# Substitutions in a minibinder against a Bacteroidales uracil-DNA glycosylase family protein

The surface covered by the binder consisted mostly of loops, where exposed backbone groups and proline rings lay among positively charged side chains. It belonged to a uracil-DNA glycosylase family protein from Bacteroidales, and the binder was a helical miniprotein of 71 residues. All structures and binding effects described here came from computational models, not measurements.

Target sequence: MSTEKHPFEPFLPKNARILFLGSFPPQEKRWCMPFYYPNWINDFWRIMGLIHFGEKDHFCLAGEKRFDERAIREFCSREGLAFYDTACEVRRLRDNASDAFLEVVTPTDIPALLDRIPECKYLVTTGQKATEVIAQTFGCAIPPIGSSTDLTIAGHPIRFWRMPSTSRAYPLHLDQKSDYYRRLF

Starting binder sequence: NLQKQREQVLQEVHDISDEVEAAIYDAATDDEEFDEYFEIVFGPNSPFDRYVFALRDRKMAELDAAVAAAQ

In silico complex, binder last:
Amino acid sequence: MSTEKHPFEPFLPKNARILFLGSFPPQEKRWCMPFYYPNWINDFWRIMGLIHFGEKDHFCLAGEKRFDERAIREFCSREGLAFYDTACEVRRLRDNASDAFLEVVTPTDIPALLDRIPECKYLVTTGQKATEVIAQTFGCAIPPIGSSTDLTIAGHPIRFWRMPSTSRAYPLHLDQKSDYYRRLF
Amino acid sequence: NLQKQREQVLQEVHDISDEVEAAIYDAATDDEEFDEYFEIVFGPNSPFDRYVFALRDRKMAELDAAVAAAQ
């Protein structure tokens, strides 16, 4: 199986206070927008809509099964939300989107990302694979889901939060996922 | 500890759902067909959605009973 490079640039607004890290984007054929959490069936943007606007469909374009990328980018810049993933190069061991079959070829240089957003205080993983990469990379204990632990990463004091997966297949209802993610705000 | 055991239950159930999602991905020929199959299987209150949450709840109850019996 050939390797795959990360298709997105890191999204790092200068005022970023939170860095979200997933494992890797799904294949492009599953995207409804060219931005993080791009799959229509993923709950991330519905969680953000619920938390910040009281409406799960706030970032959804009605009838098109697409996310409003412009509104999302403006929101993330305004609120100081940064995005990347724990790998910049992977090998898919199956032709599907499952994190279980991702091999990390090149892990992300997280200290380099944090240098670009020096006010960032929260590092948030959005699933089990990303959490394992952080814990292994920085030698810390894995916190319980919805909980945090304090780290210092290359001189950056960071609170590491572990959050449940935003996958529709993850066995939590949308409002339960939202309750976890609300702890960040 | 109990928190780790509960997290393991969530992961076990997620692995089942993840295998089914992977099968839908492999069967679908385009995004429209994938979305159709996914909604049939994972739509709110679908038979599989209800099964997944019932399975989670049963596994949690079994864990709670085992903990109670050990005390």

Each variant was made from the best design so far, called the template, and compared with it.

## S17Y

S17Y, in the binder's first helix, was predicted to impair binding. The serine had rested against target Ala169, whereas the tyrosine variant could not be placed reliably on the target. A large ring may not have fitted where the helix approached this loop so closely. The starting design remained the template.

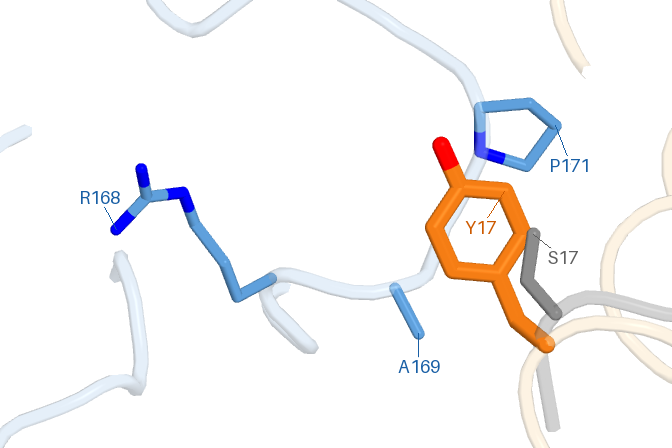
S17Y near target Arg168, Ala169 and Pro171, with the old side chain in gray, the new one in orange and target residues in blue. The close-ups each come from a single predicted structure, whose polar contacts are dashed; the description keeps to bonds found in a majority of the models.

## E7L and Y25F

The variant with E7L and Y25F, both in helix 1, was expected to be a weaker binder and was dropped. Binder Glu7 had formed a salt bridge with target Arg162 and a hydrogen bond to the Ile145 backbone, neither of which a leucine side chain can make. Binder Tyr25 had lain against target Lys29, Arg30, Asp95 and Asn96. The new arrangement was uncertain, and the two effects could not be separated.

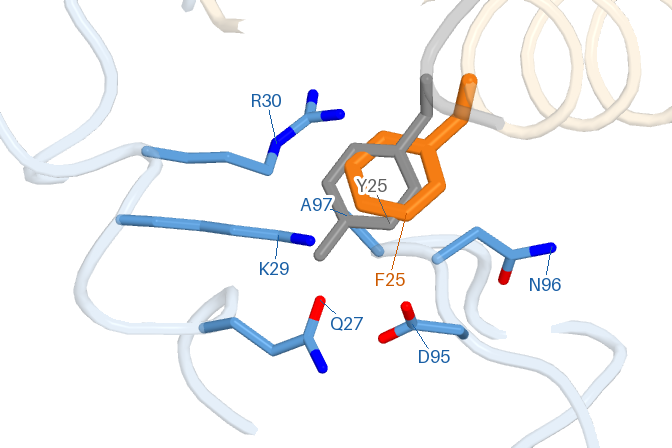
Y25F beside target Lys29, Arg30, Asp95 and Asn96.

## F53P

F53P, in helix 3, was computed to be unfavorable and was not kept. The phenylalanine had covered target Pro171, Leu172 and His173, and no dependable complex emerged for the variant. Proline lacks both the aromatic surface and the backbone NH that supports a helix, so it may have harmed contact and fold together.

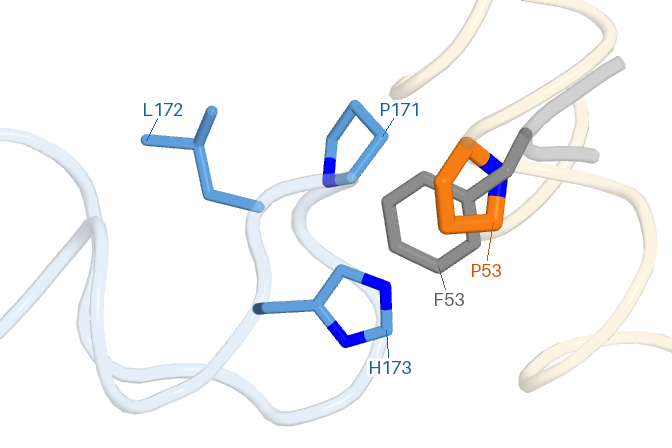
F53P opposite target Pro171, Leu172 and His173.

## D18E and D35N

With D18E in helix 1 and D35N in helix 2, the design was predicted to bind far more tightly and became the template. Binder Glu18 kept the aspartate's hydrogen bond to target Ser98 and, being one carbon longer, also settled against that residue. Binder Asp35 had lacked a stable partner, while Asn35 grazed target Trp40, Ile41 and Lys65. The added reach, the removal of a charge or both could have helped.

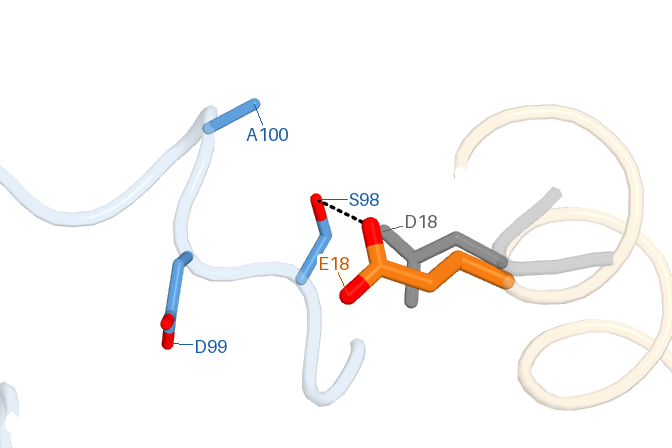
D18E with target Ser98, Asp99 and Ala100.

## L10V

L10V, in helix 1, gave a poorer predicted binder, so leucine stayed. It had only brushed target Ile145, Tyr170, Pro171 and Leu172. Valine made firmer contact with Tyr170 and Pro171, but binder Glu18 lost its close fit against target Ser98. That loss, or valine's lower preference for helices, may have outweighed the local gain.

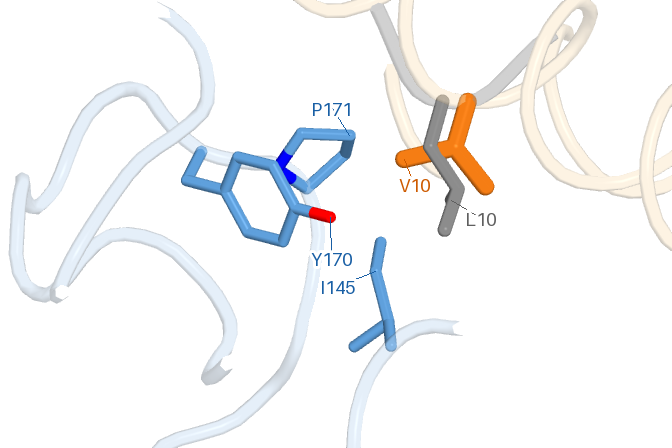
L10V among target Ile145, Tyr170 and Pro171.

## R56W

The helix 3 substitution R56W was predicted to impair binding severely and was discarded. The arginine had donated a hydrogen bond to the backbone of target Pro171. With tryptophan, the binder's position was unresolved; a rigid, bulky ring probably could not reach the carbonyl as the flexible arginine had.

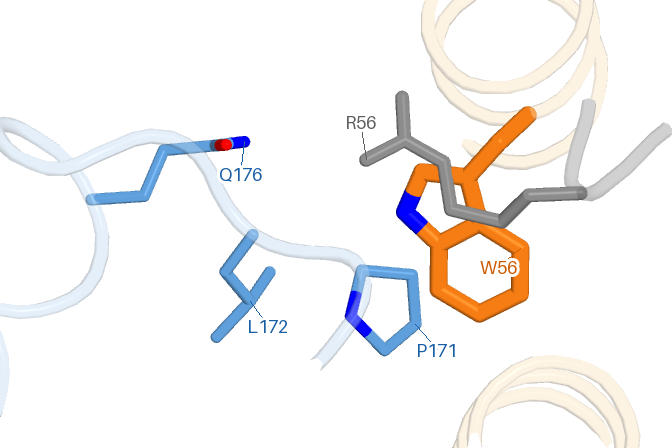
R56W near target Pro171, Leu172 and Gln176.

## F53Y

F53Y was predicted to improve binding and was carried forward. Tyrosine preserved the contacts between helix 3 and target Pro171, Leu172 and His173, and added a hydrogen bond to the Leu172 backbone. Because the side chains differ only by a hydroxyl, that bond was the likely source of the gain. Loops often leave backbone groups free for such a partner.

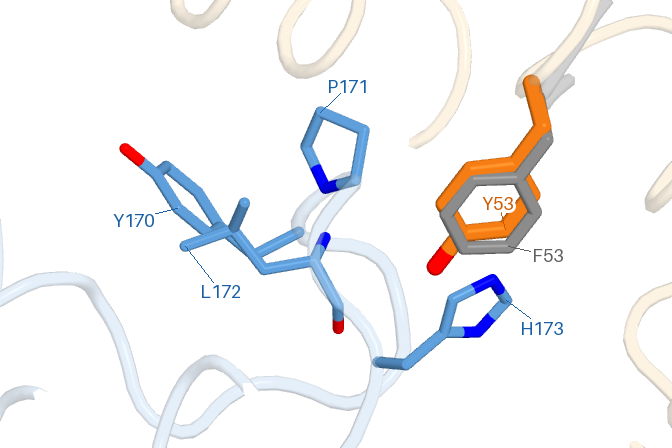
F53Y alongside target Tyr170, Pro171, Leu172 and His173.

## D30T

D30T, in the loop between the binder's first two helices, was computed to be strongly unfavorable and was rejected. Neither residue had a lasting contact with the target, although a salt bridge between binder Glu19 and target Arg94 disappeared. The local contacts did not explain so large an effect. Aspartate often stabilizes turns and helix starts, so the cause may have lain within the binder.

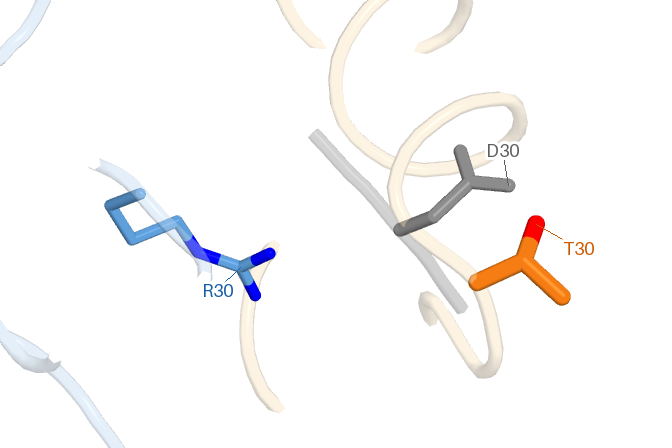
D30T shown with target Arg30.

## Q3V, E18Q, E39D and Y53V

Combining Q3V, E18Q, E39D and Y53V across the three helices produced a much poorer predicted binder, and the template stood. Binder Gln3 had touched target Pro144, binder Glu18 had bonded to target Ser98, and binder Glu39 had paired with target Arg168. At position 53, valine could supply neither the ring nor the hydroxyl that had engaged the loop around target Leu172. The variant had no trustworthy placement, and no single substitution could be blamed.

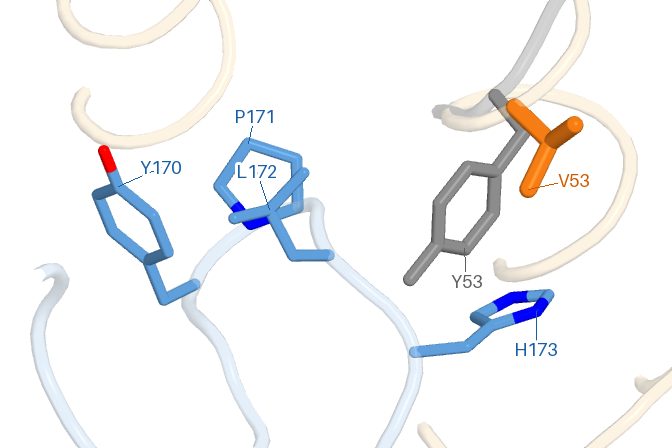
Y53V facing target Tyr170, Pro171, Leu172 and His173.

## E7R, A22E, Y25R and F38Q

The variant carrying E7R, A22E and Y25R in helix 1 and F38Q in helix 2 was expected to be a far weaker binder and was set aside. Binder Ala22 had met target Asn96, binder Tyr25 had covered target Arg30, Asn96 and Ala97, and binder Phe38 had leaned on target Ile41 and Arg168. The new contacts could not be established. Repulsion was plausible, since arginines replaced both the acidic partner of target Arg162 and the ring beside target Arg30.

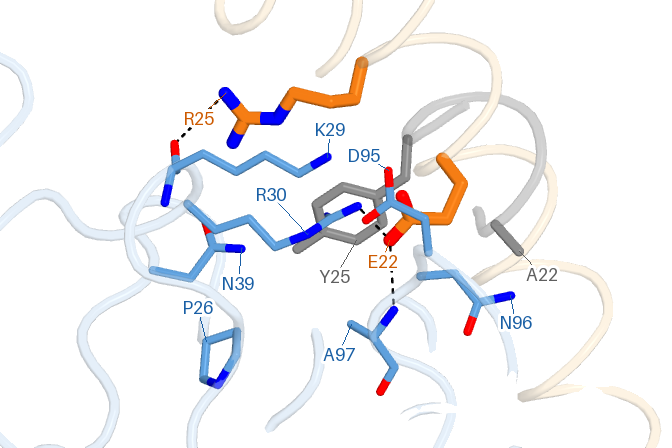
Y25R and A22E near target Lys29, Arg30, Asn96 and Ala97.

## N35E

With N35E in helix 2, the binder was predicted to bind much more weakly, so asparagine was retained. Its light contacts with target Asn39, Trp40 and Ile41 gave way to a salt bridge with Lys65. Meanwhile, binder Glu39 lost its salt bridge to target Arg168, and binder Phe42 traded contact with target Ala169 for a backbone hydrogen bond to Arg168. The new ion pair may have drawn the helix away from more useful interactions.

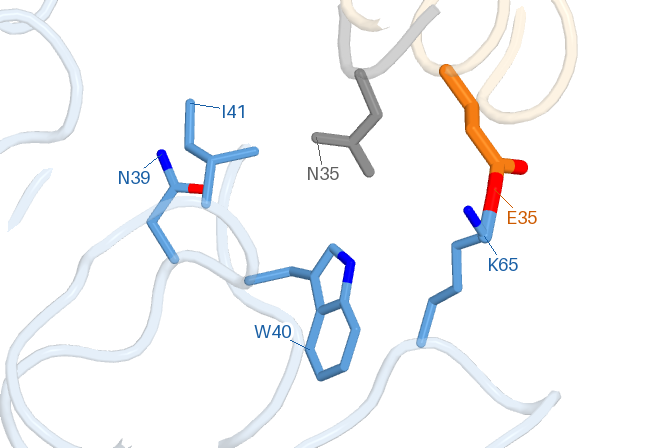
N35E with target Asn39, Trp40, Ile41 and Lys65.

## A22Q

A22Q, in helix 1, was computed to be favorable and entered the template. Alanine had reached only target Asn96, whereas glutamine also met Arg30 and Ala97 and hydrogen-bonded to the Ala97 backbone. A longer polar side chain apparently suited this gap. The whole binder shifted too, gaining contacts such as binder Leu10 with target Pro171 and losing others such as binder Phe34 with target Arg30, so the benefit may not have been purely local.

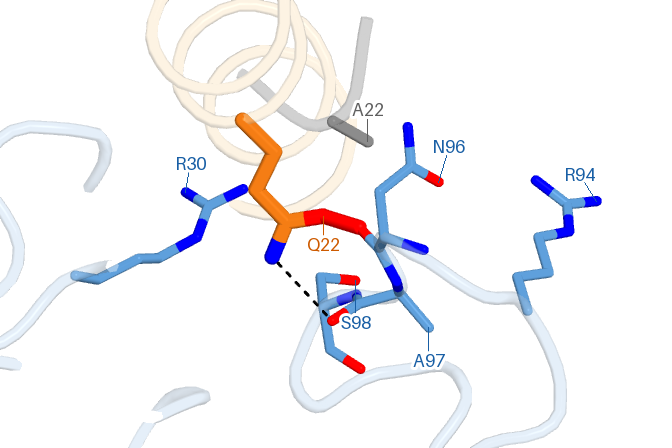
A22Q among target Arg30, Asn96, Ala97 and Ser98.

## H14R

H14R, in helix 1, was predicted to impair binding and was not adopted. Histidine had contacted target Ser167, Ala169 and Tyr170, and arginine kept only the latter two. As the binder moved, helix 2 gained contacts while helix 1 lost some, including the hydrogen bond from binder Glu7 to the target Ile145 backbone. A flat ring may have fitted here better than a long, charged chain.

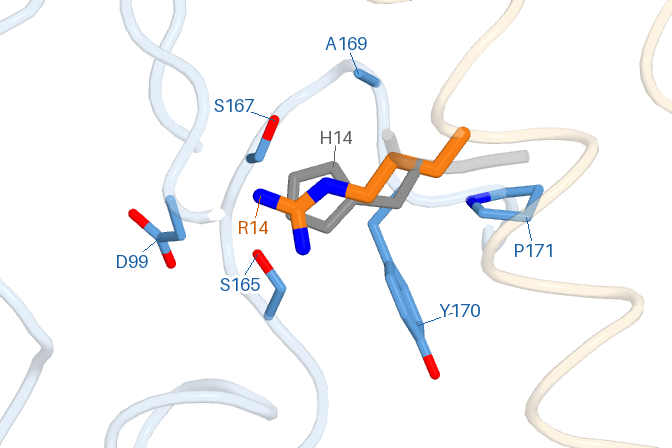
H14R beside target Ser167, Ala169 and Tyr170.

## V9I, H14F, Y25F and D31K

Together, V9I, H14F and Y25F in helix 1 and D31K in helix 2 made a better predicted binder, which became the template. Binder Phe14 kept the histidine's partners and added target Ser165 and Pro171. Binder Lys31 hydrogen-bonded to the backbone of target Trp31, where aspartate had made no persistent contact. Binder Phe25 lost the tyrosine's hydrogen bond to target Asn39 but lay along Lys29 as well as Arg30, while binder position 9 stayed out of the interface. The binder also shifted. Its Phe14 and Lys31 were plausible contributors, but neither was tested alone.

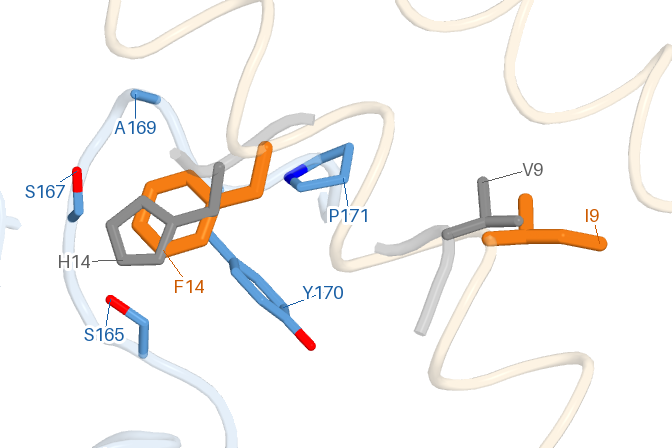
H14F and V9I with target Ser165, Ser167, Ala169, Tyr170 and Pro171.

## V13W, K31F, F34I and F38M

The combination of V13W in helix 1 with K31F, F34I and F38M in helix 2 was computed to be highly unfavorable and was abandoned. Binder Val13 had sat against target Pro171, binder Lys31 had bonded to target Trp31, and both phenylalanines had contacted target Ile41. No reliable bound arrangement was found. Crowding by tryptophan, the missing hydrogen bond donor and reduced cover of Ile41 were all possible causes.

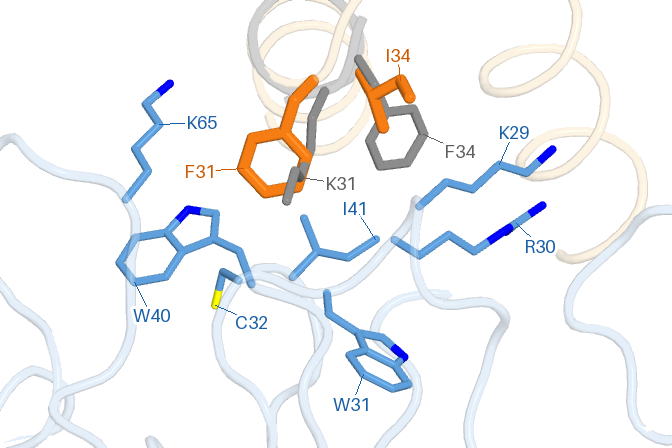
K31F and F34I near target Arg30, Trp31, Trp40 and Ile41.

## E18D and F34Y

E18D in helix 1 and F34Y in helix 2 left predicted binding about the same, and neither was kept. The shorter binder Asp18 lost the hydrogen bond to target Ser98. Binder Tyr34 held on to target Ile41, reached Arg30 and hydrogen-bonded to Asn39. Elsewhere, hydrogen bonds formed to target Lys29 and Ala169, while contacts with Trp40 and Lys65 were lost. Gains and losses may have cancelled.

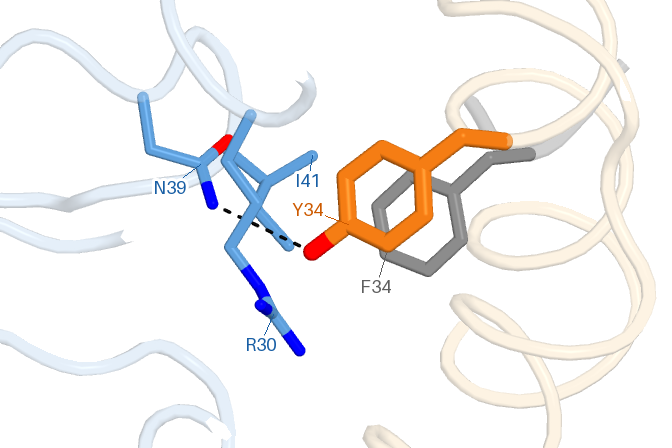
F34Y with target Arg30, Asn39 and Ile41.

## E36D

E36D, in helix 2, was computed to be roughly neutral, leaving the template unchanged. The glutamate had lacked a consistent partner, whereas aspartate formed a salt bridge with target Lys65. Exposed ion pairs often repay little more than the cost of displacing water, which may have been the case here.

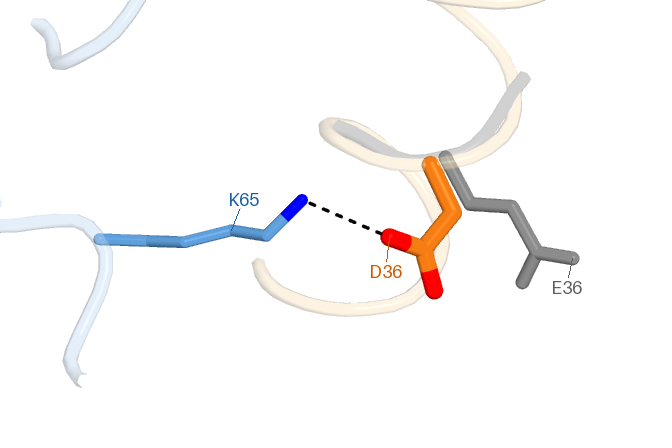
E36D beside target Lys65.

## The resulting design

The best design carried V9I, H14F, D18E, A22Q, Y25F, D31K, D35N and F53Y. It was expected to be a far stronger binder than the starting design, and its interface was modelled with confidence.

Final binder sequence: NLQKQREQILQEVFDISEEVEQAIFDAATDKEEFNEYFEIVFGPNSPFDRYVYALRDRKMAELDAAVAAAQ

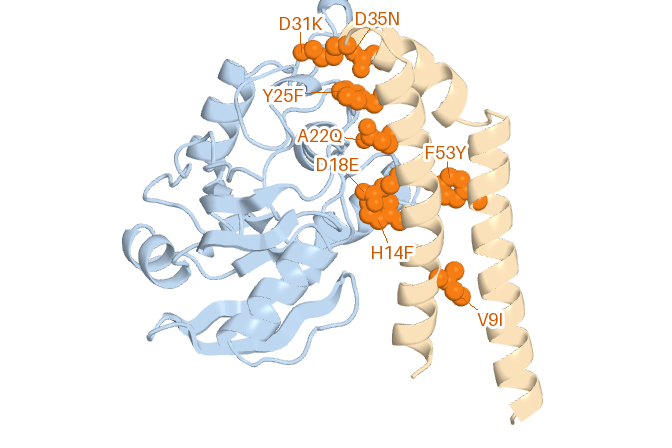
The final complex, with the target in pale blue, the binder in pale orange and side chains that differ from the start as orange spheres.

## What the predictions favored for this target

Along the target loop from Ser165 to His173, the predictions favored aromatic rings and hydrogen bonds to exposed backbone. On the binder, this meant phenylalanine at 14, tyrosine at 53 and arginine at 56, with leucine preferred to valine at 10 and a small residue at 17. Binder Glu7 and Glu39 complemented target Arg162 and Arg168, and binder Phe34 and Phe38 covered target Ile41, although these positions were only changed in combinations.

Around target Asn96 to Ser98, long polar side chains were favored, with glutamate at binder position 18 and glutamine at 22. The evidence was firmer for glutamine, since aspartate at 18 was tolerated alongside F34Y. Binder Phe25 and Lys31 supplied a ring and a hydrogen bond donor for target Lys29 to Trp31.

The predictions argued against bulk at binder position 17, arginine at 14, tryptophan at 56 and loss of the aromatic ring at 53. They also preferred aspartate to threonine at 30 and neutral asparagine to glutamate at 35. An extra salt bridge was not enough in itself, as neither of those made to target Lys65 improved predicted binding.